User: The target is a nuclear transport factor 2 family protein from Moraxellaceae.

Target sequence: MRYLCFVLALLSSSAFAFEKITDDAIKQLLSQHSTFVMQKEPEKLMALFADSYQQFDKKQQKITTKDELKKIYNGNFMVAKLIINTIQLTNSKIADDGLHAQINTHLFNRYLIEYAEKQNVLTQEEDWQSDIFLENGQLKYLKTEKTN

Starting binder: MSDLLSLIFKYIIKTGDSDLIEFIQKKFGMTPEELLEKARKNGSDSDAWAFIQILKQNGYDVDDLSQ

A model of the two together, with the target as the first chain:
Amino acid sequence: MRYLCFVLALLSSSAFAFEKITDDAIKQLLSQHSTFVMQKEPEKLMALFADSYQQFDKKQQKITTKDELKKIYNGNFMVAKLIINTIQLTNSKIADDGLHAQINTHLFNRYLIEYAEKQNVLTQEEDWQSDIFLENGQLKYLKTEKTN
Amino acid sequence: MSDLLSLIFKYIIKTGDSDLIEFIQKKFGMTPEELLEKARKNGSDSDAWAFIQILKQNGYDVDDLSQ
């Protein structure tokens, strides 16, 4: 019985429905994002993104859709044996309506790749500015833009 | 989020690691044409050109892909 109570508490503590965006809600979004990347959960990960989502990279003048982003993540999941991801919130501006926010984040990825009895660790460090919004009690990315 | 494949292409260009080329082809089931197209979309024209040279050095027939 004690195990059932412990498991239910863990499950219930991870299922929040928000009425307004707060700093805690933003941190939960980022924690979920990082967790789903490291656990290689593409369906859960893509649920954090709006259907109309767009990713911008001004240096490469490239726009990536949600479907294209899913393909990128799936490719990363296929290639990397292990992914270590951290997403650090560096700034947030919550709109007066409490339903939209712009955030700045610093992303750090390490990818362990194994091939031909070799191991390599590739690292990636990026700065992003993202527009997020509240949809049916859940925060989602609407737009992300690489700033470095 | 940036594409890990993009990081791998840059690493291949820097090191010439042919085992990594074979690994990517196997994982994605890609032809040399598909590898170049992916590299072109994720890098500069100079990165794509460098990648073509590495493919040629490793015995790939990619002469049509140089343009």

All structures and binding outcomes here are computed predictions, not measurements.

What does M1S+S2T+N42D+G43V do to the binder?

Advisor: This candidate is predicted to bind far better and becomes the running best, carrying all four mutations forward. Binder M1 lay against target Y73 and made a backbone hydrogen bond to Q55; S1 instead bonds through its backbone to target Q124 and E126. Binder position 2 trades a bond to target E126 for a backbone bond to N76. Binder D42 only grazes the target and V43 has no lasting contact, so the reseated N-terminus is the likeliest cause, though no mutation is isolated.

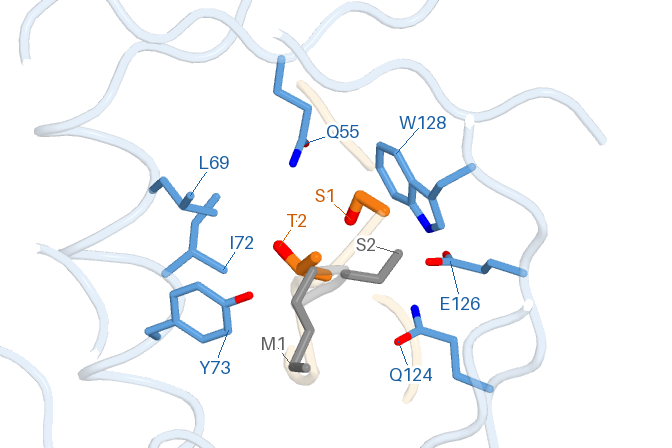
M1S+S2T near target Q55, Y73, Q124 and E126, with the old binder overlaid on the new pose, old side chains gray, new ones orange and target residues blue. Throughout, dashed lines are the polar contacts of just the one model drawn; the description keeps to bonds found in a majority of the models.

User: What about F23H, in the second helix?

Advisor: It scores below the running best. Binder F23 rests against target I113 and Y115, while histidine keeps only Y115. The smaller, more polar ring probably covers this hydrophobic patch less well.

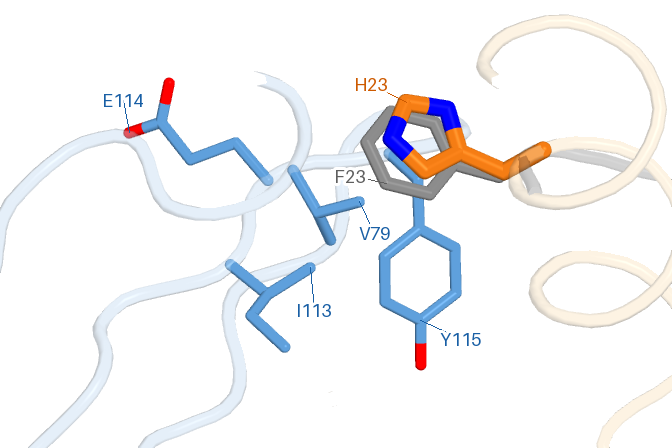
F23H beside target V79, I113 and Y115.

User: How does T2L fare?

Advisor: It is predicted to weaken binding. Leucine keeps the backbone bond to target N76 and adds nonpolar contact with L107 and W128, so the contacts do not explain the decline.

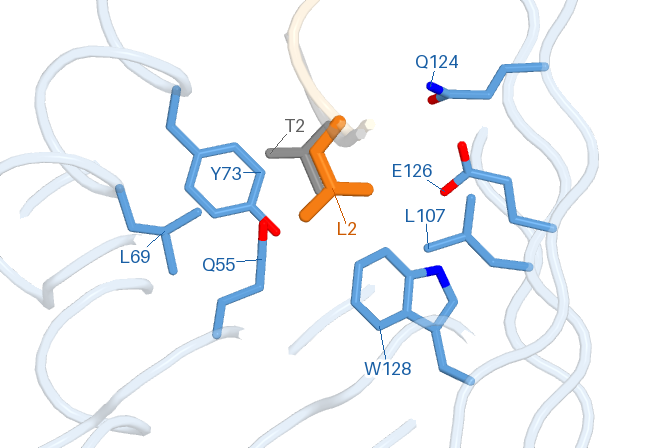
T2L with target Y73, L107 and W128.

User: And T2A+D3H+Y11N+K38G?

Advisor: This candidate is expected to reduce affinity greatly. Binder H3 loses the contact D3 had with target I72, and N11 still hydrogen-bonds to target N120 but no longer lies against it. Binder S1 also loses its bonds to target Q124 and E126. A loosened N-terminus may contribute, as may a flexible glycine in the binder's third helix.

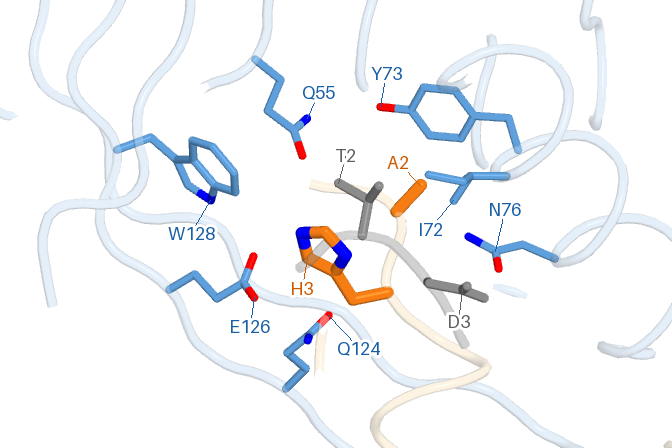
T2A+D3H near target I72, N76, Q124 and E126.

User: What happens with T2P?

Advisor: It is predicted to bind worse. Proline retains the backbone bond to target N76 and settles against L69 and Y73. As with leucine, added nonpolar contact brings no benefit, suggesting that small, polar threonine suits this loop better.

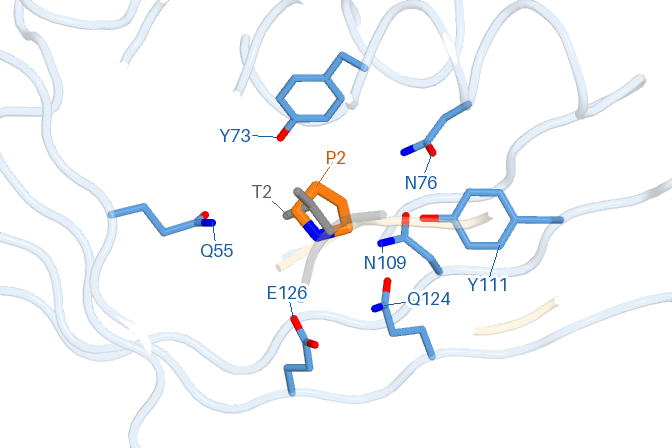
T2P beside target Q55, Y73 and N76.

User: What does L4A+K38M+R40D+K41R do?

Advisor: It is predicted to destabilize the complex severely. Binder L4, in the first helix, nestles among target N76, V79, A80, Y111 and I113; alanine reaches only N76 and Y111. Binder R41 also puts a positive charge close to target K62. Underfilling the largely hydrophobic site is a plausible cause, but the effects cannot be separated.

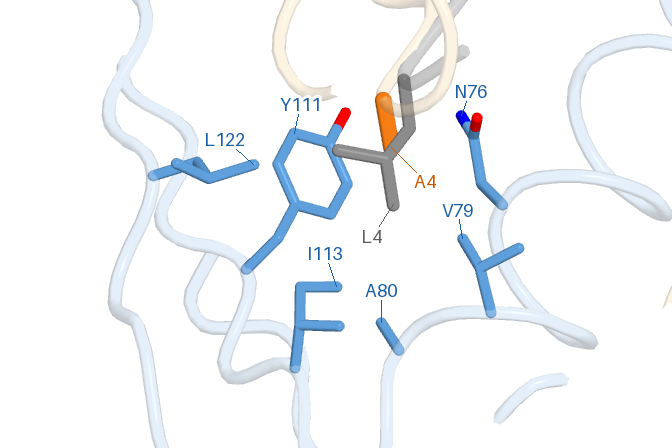
L4A among target N76, V79, A80, Y111 and I113.

User: How about L20F?

Advisor: It scores far below the running best. In the binder's second helix, phenylalanine keeps leucine's contact with target Y115 and adds I113, while binder L4 loses target A80. The larger ring may disturb neighboring side chains, though these shifts hardly explain so large a drop.

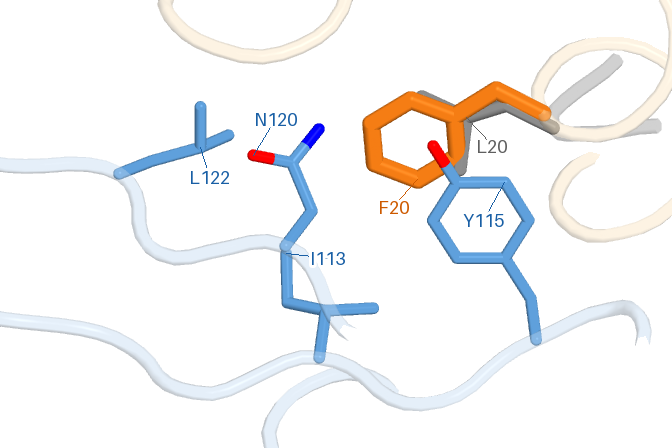
L20F next to target I113 and Y115.

User: What comes of L4D+L20F+K27E+K38P?

Advisor: The candidate is predicted to bind far worse, and its placement is too uncertain to read new contacts. L20F was already costly alone. In addition, aspartate brings charge to binder L4's hydrophobic site, glutamate replaces a lysine that lay on target M78, and proline could disrupt the third helix.

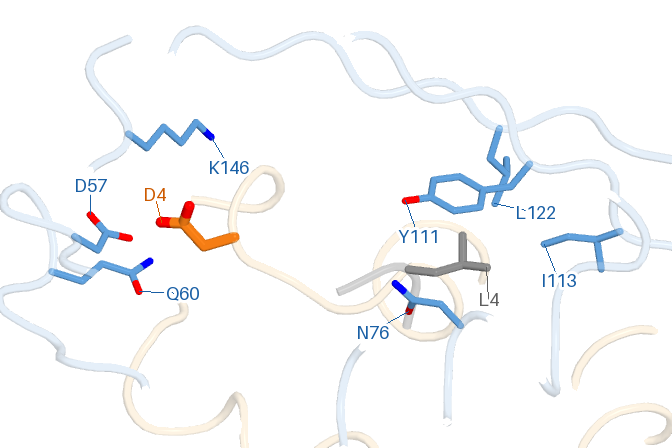
L4D overlaid on the earlier pose, near target N76, Y111 and I113.

User: And Y11H+F23Y+K41E+S66I?

Advisor: Affinity is expected to fall. Binder H11 keeps the hydrogen bond to target N120 but loses tyrosine's snug fit against it, and E41 only brushes target K62, where K41 rested. Binder Y23 preserves the ring contacts and adds a bond to the backbone of target V79, while position 66 stays off the interface. The losses may outweigh that new bond.

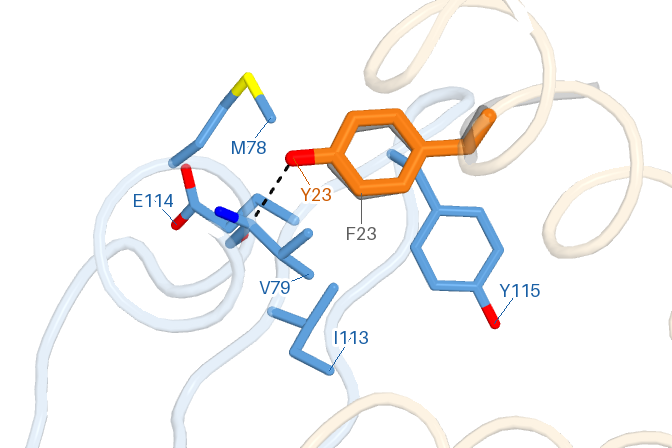
F23Y with target V79, I113 and Y115.

User: What does R40Q do alone?

Advisor: It scores below the running best. Binder R40, in the third helix, only skims target K62, and glutamine makes no persistent contact. So small a difference leaves the result unexplained.

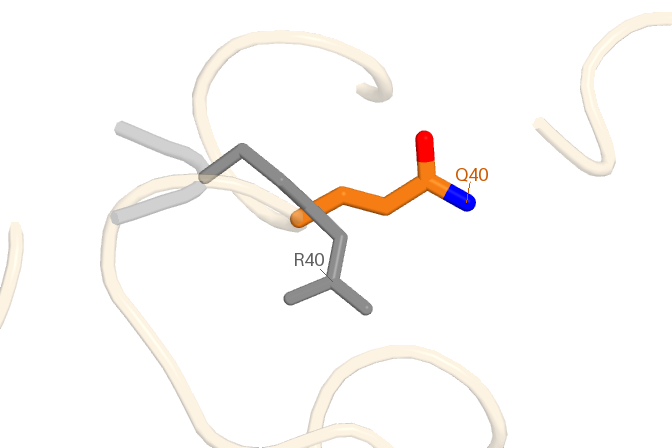
R40Q with the old binder overlaid on the new pose and no target residue near enough to draw.

User: How does L4F+D19N+F23M+K41Q compare?

Advisor: It is predicted to weaken binding sharply, with no reliable bound arrangement. Phenylalanine may overfill binder L4's site, asparagine lacks the charge for binder D19's salt bridge with target K118, and methionine removes the ring facing target I113 and Y115. Any of these could contribute.

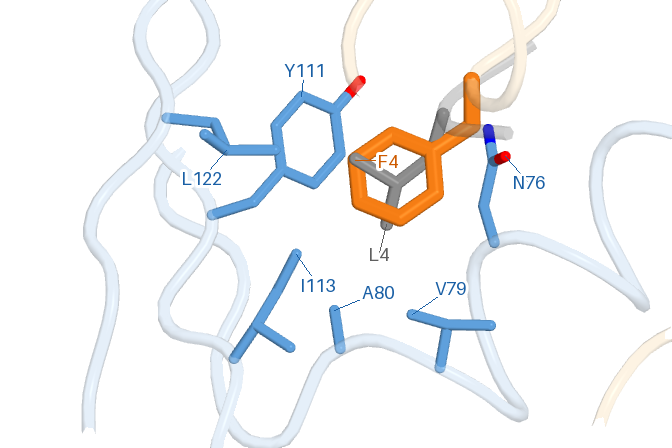
L4F among target N76, V79, Y111 and I113.

User: What about L4N+I8K+R40Y+K41E?

Advisor: This candidate scores far below the running best and cannot be placed with confidence. Binder L4 and I8 both touched target I113, so polar and charged replacements probably spoil the first helix's hydrophobic face. The third-helix mutations may also matter.

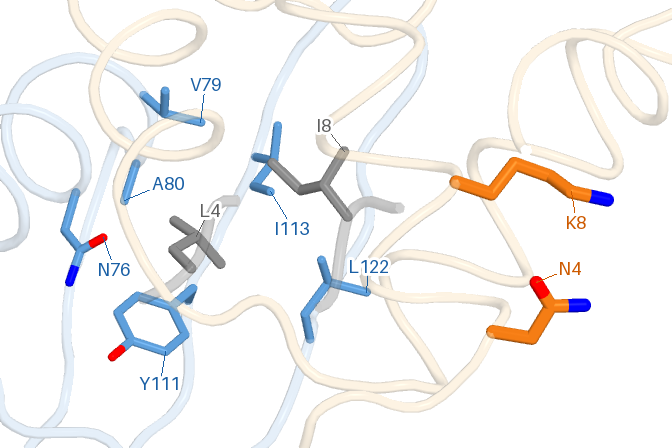
L4N+I8K overlaid on the earlier pose, near target V79, Y111 and I113.

User: What happens with N58K?

Advisor: It is expected to enhance affinity and is carried forward in the new running best. Neither asparagine nor lysine at this fourth-helix position stays in contact with the target. Elsewhere, binder L7 gains contact with target L122 and binder D19 with target K118, while binder L4 loses target A80. The benefit seems indirect, and its cause is unclear.

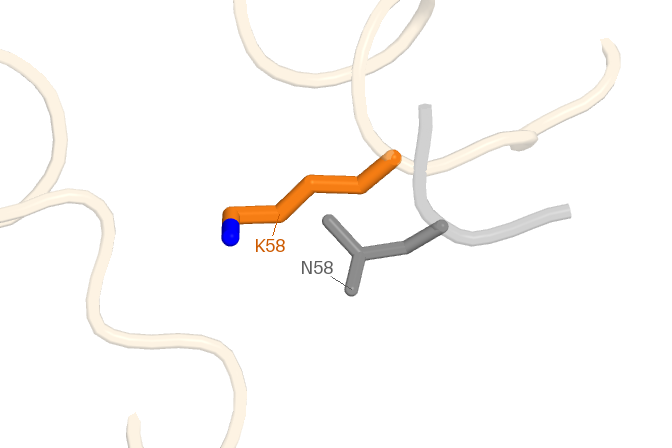
N58K, with no target residue near enough to draw.

User: And S1Y+D3S+Y11T+D17E?

Advisor: It is predicted to bind worse than the new running best. Binder Y1 reaches target residues including F49, L69, L107 and W128, but trades serine's backbone bonds to Q124 and E126 for one to Q55. Binder T2 shifts from target Q55, L69 and I72 to E126, and binder T11 loses the bond to target N120. Binder S3 and E17 preserve the earlier contacts. The added bulk apparently does not repay the losses.

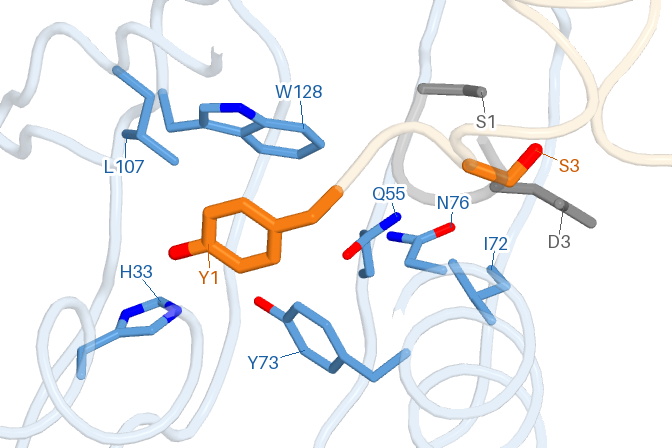
S1Y+D3S near target Q55, I72, L107 and W128, with the old binder overlaid on the new pose.

User: How does F23H+F28L+R40I+V43L fare?

Advisor: It is predicted to destabilize the complex. Binder H23 loses target I113, and binder L28 loses target M78. In the running best, binder R40 and K41 now make backbone bonds to target K62; both disappear, as does position 43's faint contact. F23H was unfavorable alone, and the other losses may add to it.

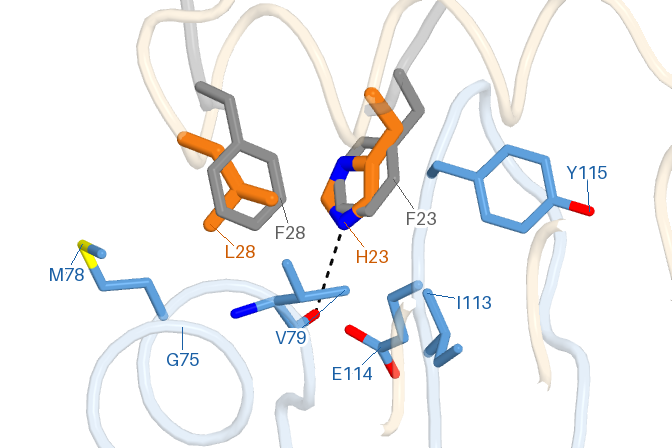
F23H+F28L beside target G75, M78, V79, I113 and Y115.

User: What comes of S1K+I8W+D17I+F23M?

Advisor: This candidate is predicted to bind far worse, and the modelled complex is too uncertain to show new contacts. Tryptophan may be too bulky where binder I8 meets target I113, and isoleucine cannot reproduce binder D17's salt bridge with target K118 or its hydrogen bond to target Y115. A long, charged side chain at binder position 1 and the loss of the ring at 23 could also play a part.

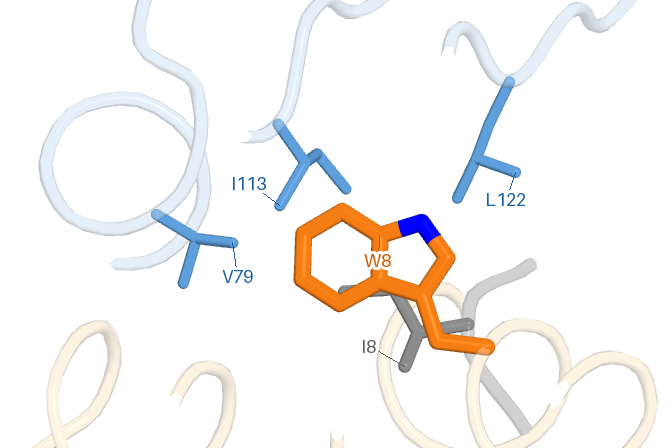
I8W overlaid on the earlier pose, near target V79, I113 and L122.

User: What does T2P+F23Y+F28L+V43L do?

Advisor: It scores below the running best. Binder P2 touches target L107 but gives up threonine's bond to Q55 and its contacts with L69, I72 and Y73. Binder S1 loses its bonds to target Q124 and E126. Binder Y23 adds a bond to target V79's backbone and L28 keeps phenylalanine's partners, so the rearranged N-terminus is the likelier cause.

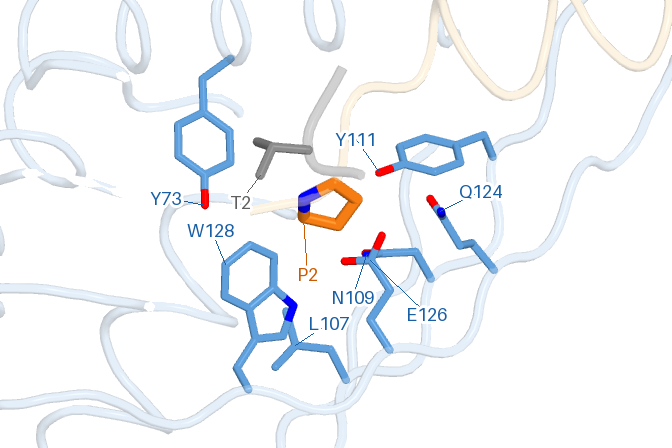
T2P near target Y73, L107, Q124 and E126.

User: What about S1T+L7I+Y11F+V43S?

Advisor: It is expected to reduce affinity greatly. Binder T1 keeps the backbone bond to target E126 but not Q124, and binder F11 lacks the hydroxyl that bonded to target N120. Binder I7 retains leucine's partners, but I8 loses target I113, and binder K41 loosens from target K62 and I63. Several small losses may add up.

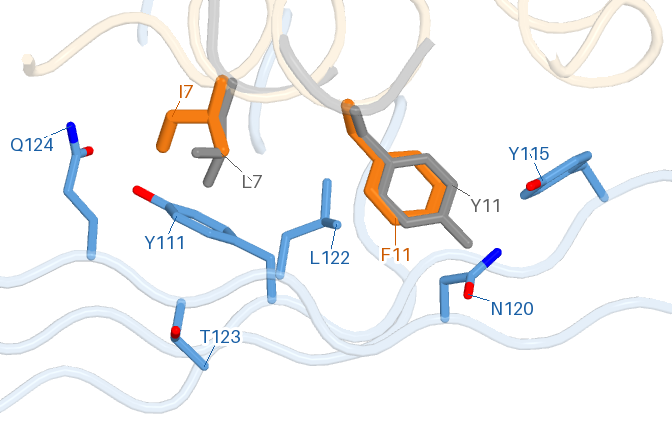
L7I+Y11F with target Y111, N120, L122 and Q124.

User: Which design is best overall?

Advisor: The one carrying M1S+S2T+N42D+G43V+N58K. It is predicted to bind far better than the start, with a confidently modelled interface.

Its sequence: STDLLSLIFKYIIKTGDSDLIEFIQKKFGMTPEELLEKARKDVSDSDAWAFIQILKQKGYDVDDLSQ

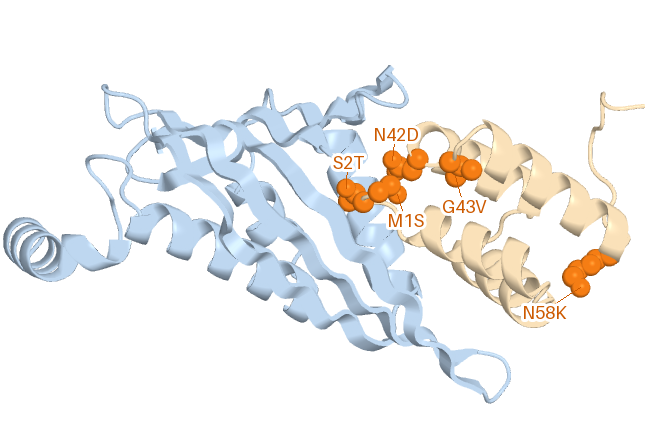
The whole final complex, target pale blue and binder pale orange, with side chains that differ from the start as orange spheres.

User: What does this target want from a binder?

Advisor: The predictions favor small, polar residues at the binder's N-terminus: S1 bonding through its backbone to target Q124 and E126, and T2 bonding to target Q55 and N76. They favor leucine at binder position 4, against target V79, Y111 and I113, with binder L7 and I8 extending that hydrophobic face. Binder Y11 supplies both a ring and a hydroxyl for target N120.

Around target Y115, the favored binder has leucine at 20, phenylalanine at 23, and acidic residues at 17 and 19 that pair with target K118. Binder K27 and F28 cover target M78, binder K41 pairs with target E68, and binder K58 appears to help indirectly.

Single mutations argue against leucine or proline at binder position 2, histidine at 23, glutamine at 40 and especially phenylalanine at 20. Every candidate that replaces L4 or Y11 also scores lower, though always alongside other mutations. Extra hydrophobic contact alone does not ensure better predicted binding.